A tryptophan sits amid the site we are looking at, offering a broad aromatic surface, with a histidine and a methionine on one loop and two acidic residues on another. The target is a YdhK family protein from Bacilli, possibly a single domain of it, and the binder is a nanobody. Every structure and outcome here is computed, and nothing is measured.

Here is the target: INEIEGNRKEYKKGDKVTLNADHMAGMKNSPATIVEIQKGPAYMVNYQPTNGGKQVTNHKWVAEDEIEKR

And here is the starting nanobody: QVQLQESGGGLVQAGGSLRLSCAASGQTDSIIYVGWFRQAPGKEREFVALINWKKLKPYYADSVQGRFTISRDNAETTVYLQMNSLKPEDTAVYYCAAQAVDPYDPNHASIYWGQGTQVTVSS

In silico complex, binder last:
Amino acid sequence: INEIEGNRKEYKKGDKVTLNADHMAGMKNSPATIVEIQKGPAYMVNYQPTNGGKQVTNHKWVAEDEIEKR
Amino acid sequence: QVQLQESGGGLVQAGGSLRLSCAASGQTDSIIYVGWFRQAPGKEREFVALINWKKLKPYYADSVQGRFTISRDNAETTVYLQMNSLKPEDTAVYYCAAQAVDPYDPNHASIYWGQGTQVTVSS
Repeated sequence: INEIEGNRKEYKKGDKVTLNADHMAGMKNSPATIVEIQKGPAYMVNYQPTNGGKQVTNHKWVAEDEIEKR
Repeated sequence: QVQLQESGGGLVQAGGSLRLSCAASGQTDSIIYVGWFRQAPGKEREFVALINWKKLKPYYADSVQGRFTISRDNAETTVYLQMNSLKPEDTAVYYCAAQAVDPYDPNHASIYWGQGTQVTVSS
């Protein structure tokens, strides 16, 4: 599970993704956009919470395995 | 709120090893990720490594993959960065950072930073 070498998915700035993490209220299954890449498997995102909250902008961080392309 | 204190920086020869520590205190139950960032003179701060606080899953920048290991001592609220096979380009101030849920807004996370610790790798 804790593999250190990657089958990297290498998301790009602007990619539309769904967040699989539940770090924050409303985050899981939320639509998001990649805003910044941290030169590794960590990303800054804008996402729309599923609980009706306002869009979250420039959220740091979600990891590559916590997102999937939509 | 979360407070972070780094230690373990210093001068080391190329090829050597160094272990950094980041002690977290305060509302540590709210931590989602802890990580290390570094900043060399005249350059932007860059990501080094990140660890999921609860799951202990690590993530690394491409430039340090295979040389650095981030870990957390489950008995304590301390995160470590083991740095092996150090190179002169690893010279930087290393900052510990924590992403934690805002105590006054559960829809917002804040980033808390340590003071930084200098790592200098000489040839």

Numbering runs sequentially along each chain, with no antibody scheme. That tryptophan is the target's W61, and the binder meets it with F37, L50, Q99 and I111. Each round mutates the working design, the best so far. The mutated residues always belong to the binder, and the partners they touch belong to the target.

We begin with L56G, P106G and H108R. L56 has no steady partner, while P106 grazes the target's M24 and A25, and H108 grazes M24. The prediction is essentially unchanged. Both new CDR3 residues still only brush M24, so we keep the starting design.

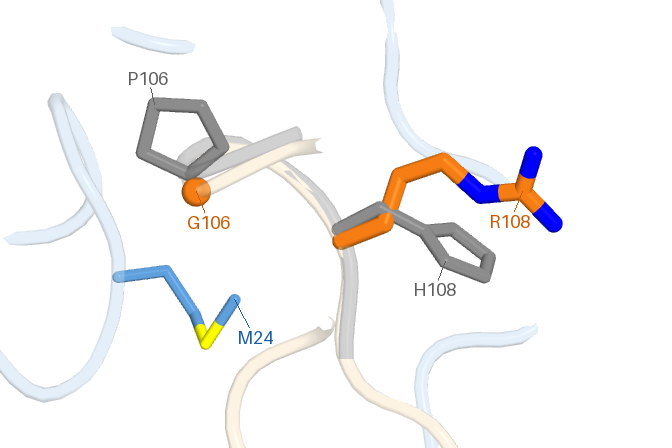
H108R and P106G beside the target's M24, with old side chains gray, new ones orange and target residues blue. Only one of the repeated predictions is pictured each time, with dashes for its possible hydrogen bonds; the text goes by what most predictions agree on, which may be fewer bonds.

Round two pairs L56G with N107Y and H108Q. N107 lightly touches several target residues, including A25 and N51, and H108 skims M24. Again there is no clear predicted change. The tyrosine lies against the target's A25, P49, N51 and G53 and hydrogen bonds to N51, yet the added contact brings this combination no advantage.

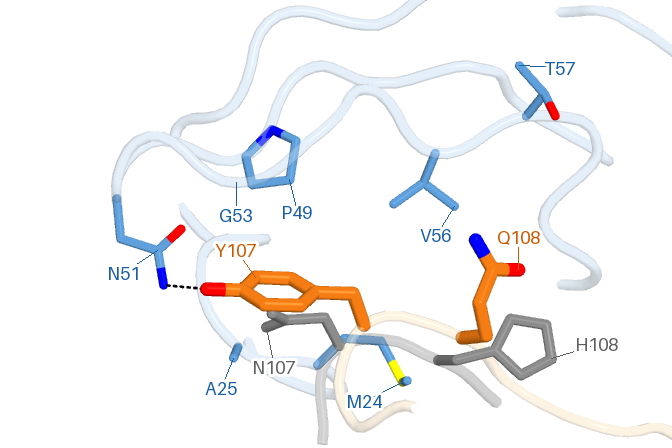
N107Y and H108Q with the target's M24, A25, P49, N51 and G53.

Next come Y33P, L50A and N52S. Y33 rests on the target's H23 and E66, hydrogen bonding to the latter, L50 meets W61, and N52 grazes E66. This is a predicted loss, and the model cannot place the binder reliably. Proline may distort the backbone, but we cannot separate the three mutations.

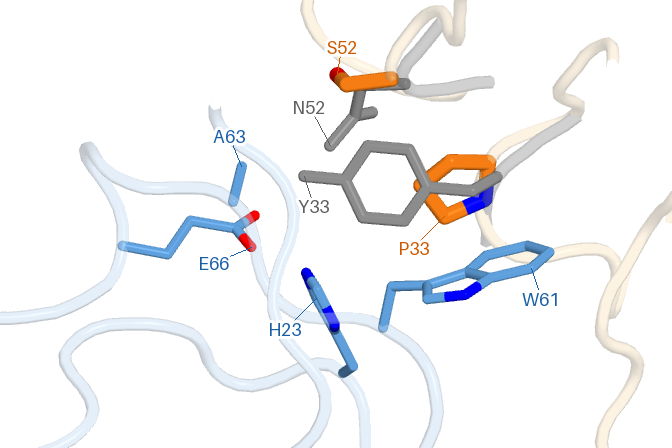
Y33P and N52S near the target's H23, W61, A63 and E66.

Round four tries Y59L, N107H and I111W. Y59 covers the target's P41, A63 and D65 and hydrogen bonds to D65, N107 makes glancing contacts, and I111 leans on K60 and W61. We get a predicted loss and an uncertain pose. Leucine cannot supply the tyrosine's hydrogen bond, and tryptophan may be too bulky at 111.

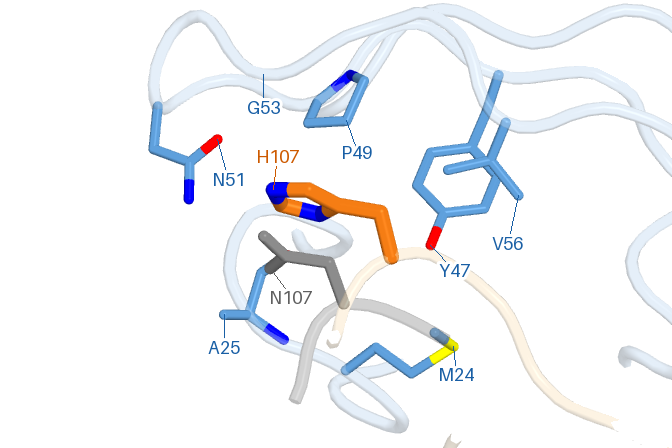
N107H among the target's M24, A25, Y47, N51 and V56.

Now take L56S, K57T and Q99V. L56 is unengaged, K57 forms a salt bridge with the target's D65, and Q99 hydrogen bonds to H59 and the backbone of K60 and W61. A predicted loss follows, with no dependable pose. Giving up both sets of polar contacts together could explain it.

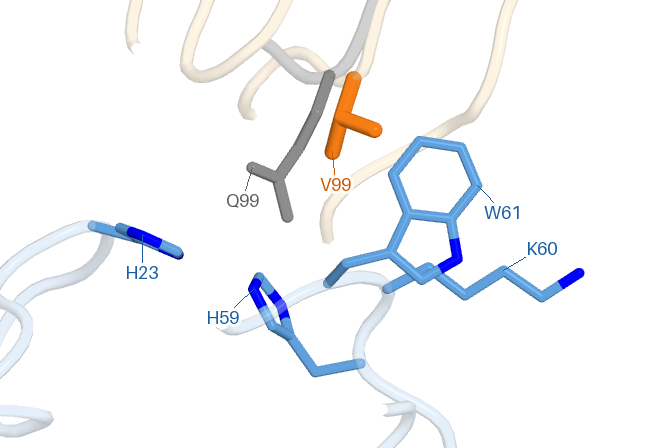
Q99V with the target's H23, H59, K60 and W61.

Round six brings A97F, Q99W and N107V. A97 just reaches the target's W61, Q99 holds its hydrogen bonds there, and N107 skims the surface around M24. The result is a predicted loss, and the complex becomes uncertain. Two large rings beside the target's tryptophan may overcrowd it.

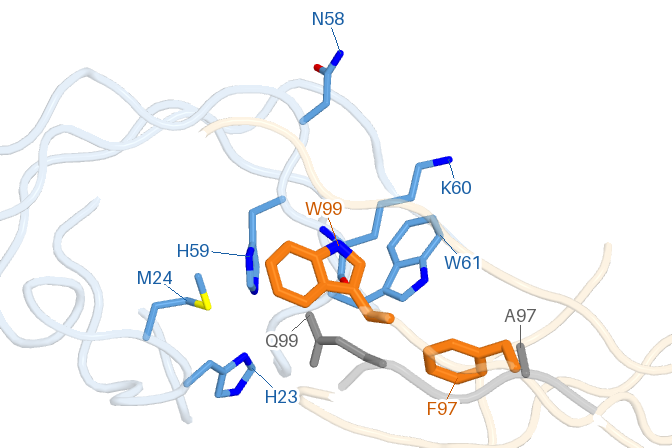
Q99W and A97F near the target's H59, K60 and W61.

D102G comes alone, at a CDR3 position with no steady partner. Predicted binding stays about level. The glycine has no regular contact either, suggesting that this aspartate contributes little.

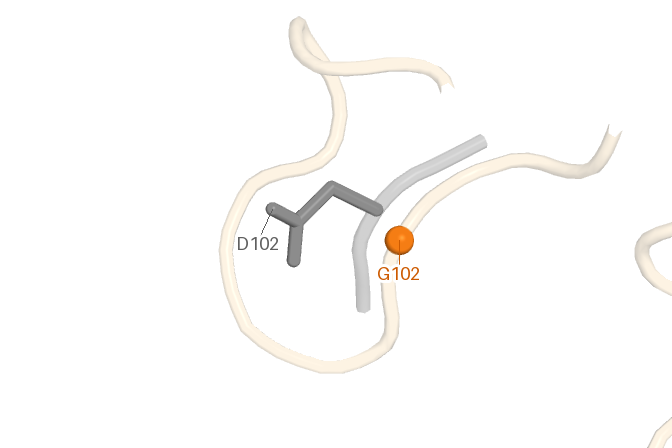
D102G, with no target residue close enough to draw.

Round eight is V101I, where the valine rests on the target's M24. The prediction hardly moves. Isoleucine makes the same contact, so the extra carbon apparently adds little, and we still hold the starting design.

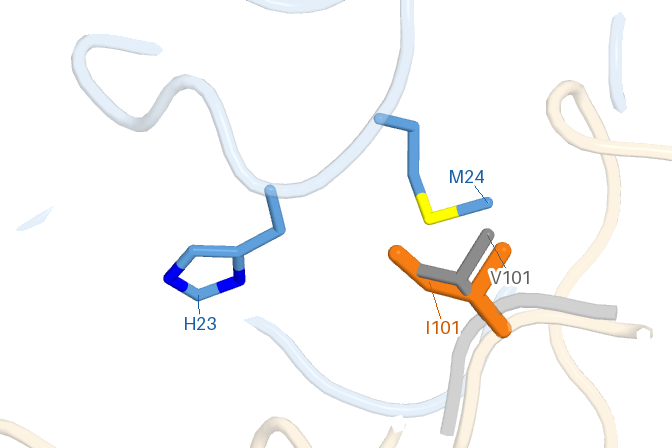
V101I beside the target's H23 and M24.

Round nine is Y33G, at the tyrosine that touches the target's H23 and hydrogen bonds to E66. It gives a large predicted gain and becomes the working design. Glycine has no steady contact, but the interface shifts. The binder's F37 and R45 now engage the target's Q38, and its E46 meets K39. Meanwhile its F47 leaves Q38, its L50 loosens from W61, and its K57 loses the salt bridge. The tyrosine's bulk probably obstructed a better seating. Shrinking alone may not be enough, since proline here was part of a loss.

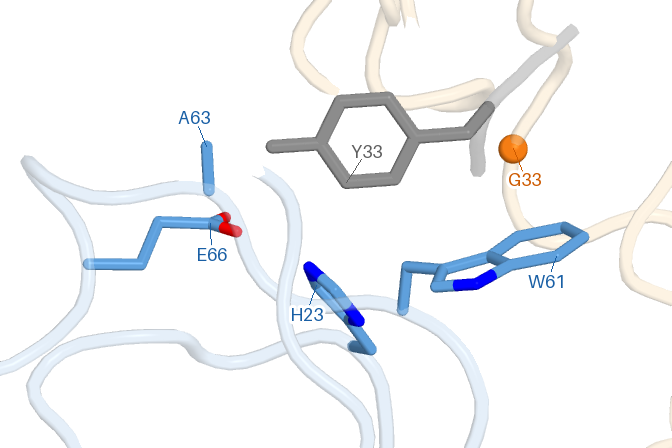
Y33G with the target's H23, W61, A63 and E66.

From there we try Y59I, A97L and H108G. Y59 now lies across the target's A63, D65 and E66, hydrogen bonding to E66, while A97 grazes W61 and H108 grazes M24. The predicted loss is large, and no reliable pose emerges. Removing the tyrosine's ring is one possible cause among three.

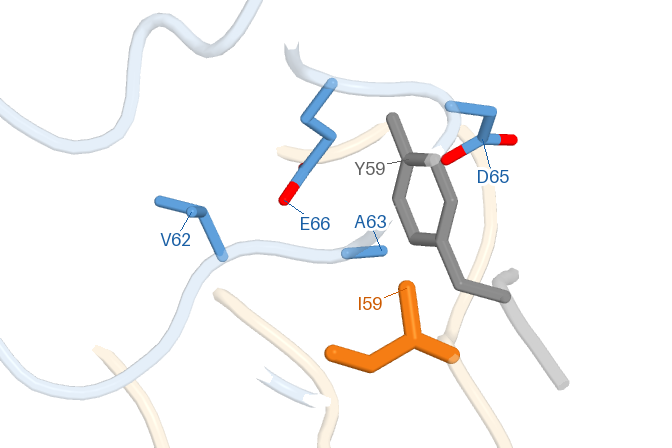
Y59I against the target's V62, A63, D65 and E66.

Round eleven combines L50F, Q99E and N107L. L50 brushes the target's W61, Q99 hydrogen bonds to the backbone of K60 and W61, and N107 brushes M24 and V56. Here we see a large predicted loss, with the placement unresolved. A partly buried charge at 99, or extra bulk at 50, could be responsible.

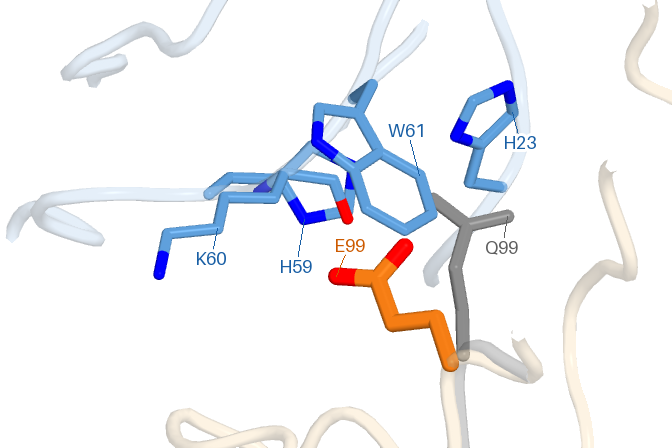
Q99E near the target's H23, H59, K60 and W61.

Then comes H108G by itself, at a histidine that only skims the target's M24. It produces a large predicted loss and an unreliable pose, which so faint a contact does not explain. Arginine and glutamine were tolerated in earlier combinations, so perhaps the loop needs a side chain here to hold its shape. This mutation could also account for round ten.

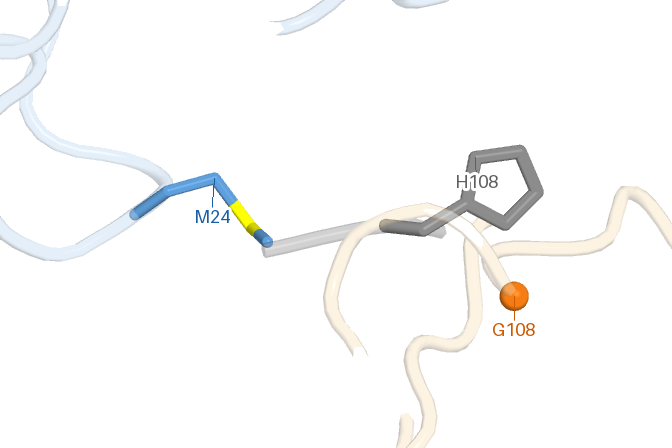
H108G beside the target's M24.

Round thirteen makes Y59I, Q99Y and V101L. Y59 covers the target's acidic loop, Q99 bonds to the backbone of K60 and W61, and V101 meets M24. The outcome is a large predicted loss, without a trustworthy complex. Losing the ring at 59 or adding one at 99 may spoil the fit.

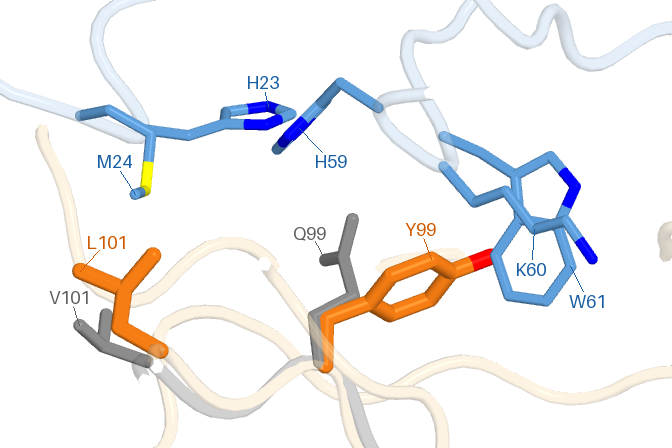
Q99Y and V101L with the target's H23, M24, K60 and W61.

Next are N52S, Q99M and P106G. N52 grazes the target's D22, H23 and E66, Q99 has those same backbone bonds, and P106 grazes M24. We obtain a predicted gain and carry all three forward. Serine has no steady partner, glycine still brushes M24, and methionine settles against W61. A flexible, unbranched, nonpolar chain may suit that ring, although the credit belongs to the set.

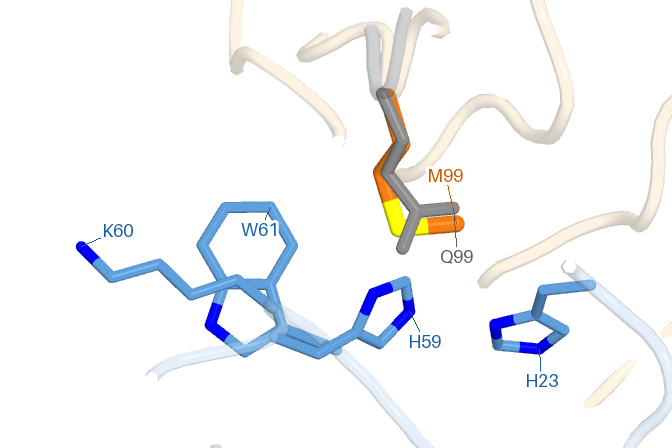
Q99M with the target's H23, H59, K60 and W61.

Round fifteen tests I32Y, H108W and I111L. I32 rests on the target's H23, H108 skims M24, V56 and T57, and I111 contacts K60 and W61. A large predicted loss results, with the pose in doubt. The two bigger aromatic side chains may not fit.

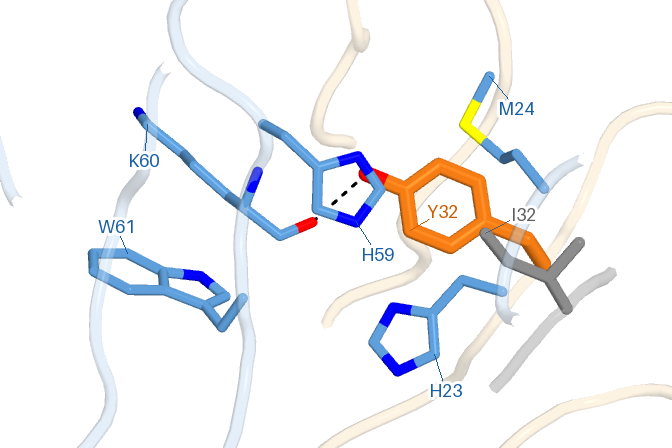
I32Y near the target's H23, M24, H59 and W61.

Now consider D29L, H108G and A109P. D29 has no steady partner, H108 makes its light contacts, and A109 brushes the target's M24 and H59. The model returns a large predicted loss and cannot settle on a placement. Having seen H108G alone, we might suspect it first, though proline could also strain the loop.

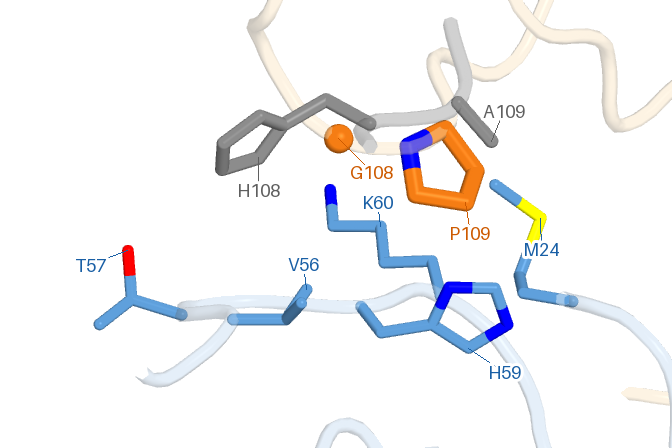
H108G and A109P with the target's M24, V56, T57 and H59.

Round seventeen introduces I32V, K55R and Y59D. I32 touches the target's H23, K55 forms a salt bridge with D22, and Y59 covers A63, D65 and E66. This too is a large predicted loss with no convincing pose. Aspartate would face two acidic residues, making repulsion a plausible cause.

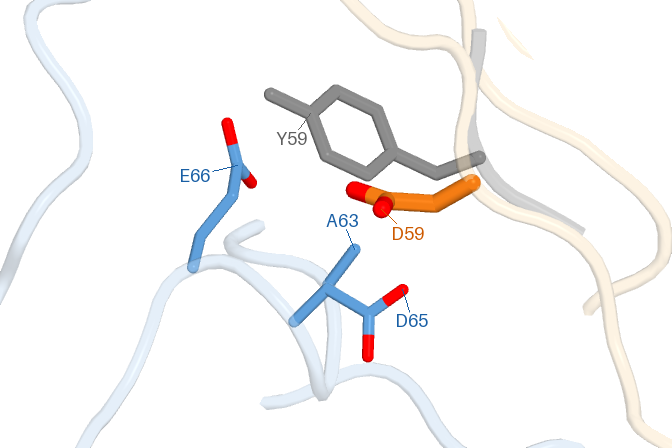
Y59D beside the target's A63, D65 and E66.

Round eighteen brings I32R, A97S and I111N. I32 sits against the target's H23, A97 against W61, and I111 against K60 and W61. The three deliver a predicted gain and join the working design. Arginine only grazes H23 and M24, and serine has no steady contact, but asparagine hydrogen bonds to the backbone of K60.

Elsewhere, the binder's M99 moves from the target's W61 to H23, its H108 closes on V56, and its A109 closes on M24. Its Y59 loses the hydrogen bond to E66, and its D62 no longer sits near the like-charged E64. The new bond and the eased repulsion may both help, but no mutation is isolated.

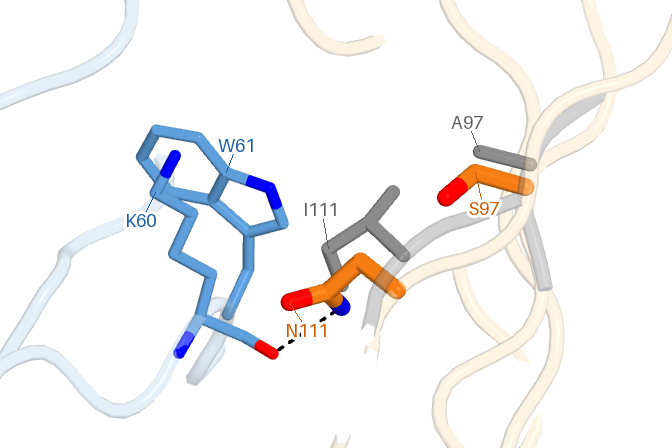
I111N and A97S with the target's K60 and W61.

That is the best design overall, a large predicted gain over the start with a confidently modelled interface. It carries I32R, Y33G, N52S, A97S, Q99M, P106G and I111N.

Here is its sequence: QVQLQESGGGLVQAGGSLRLSCAASGQTDSIRGVGWFRQAPGKEREFVALISWKKLKPYYADSVQGRFTISRDNAETTVYLQMNSLKPEDTAVYYCSAMAVDPYDGNHASNYWGQGTQVTVSS

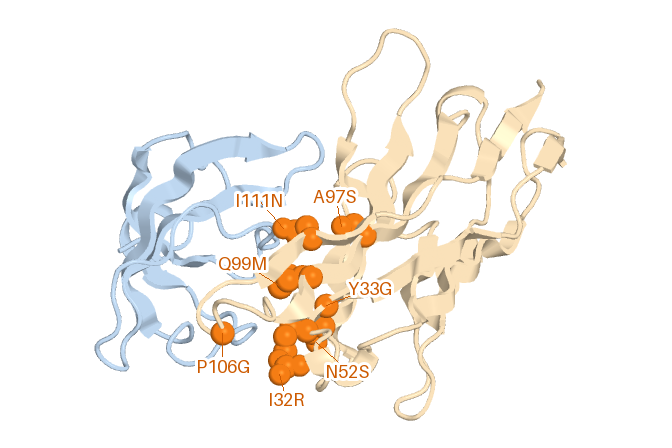
The final complex, with the target pale blue, the binder pale orange and the changed side chains as orange spheres.

So what does this target want? The predictions favor glycine at binder position 33 and a close approach by the framework. The binder's aromatic F37 meets the target's Q38 and W61, while its residues 44 to 47, A61 and D62 line the target's stretch from Q38 to A42, partly through backbone hydrogen bonds. In CDR2, the favored design holds a positive K55 by the target's D22 and a tyrosine at 59 across the acidic loop. Every set replacing that tyrosine brings a predicted loss, though it is never changed alone.

In CDR3, the predictions favor a flexible methionine at 99 by the target's H23, histidine at 108 by V56, a small alanine at 109 by M24, and an asparagine at 111 that can bond to the backbone of K60. They argue most directly against glycine at 108, and more tentatively against large rings crowding the target's W61 or an acid facing its D65 and E66.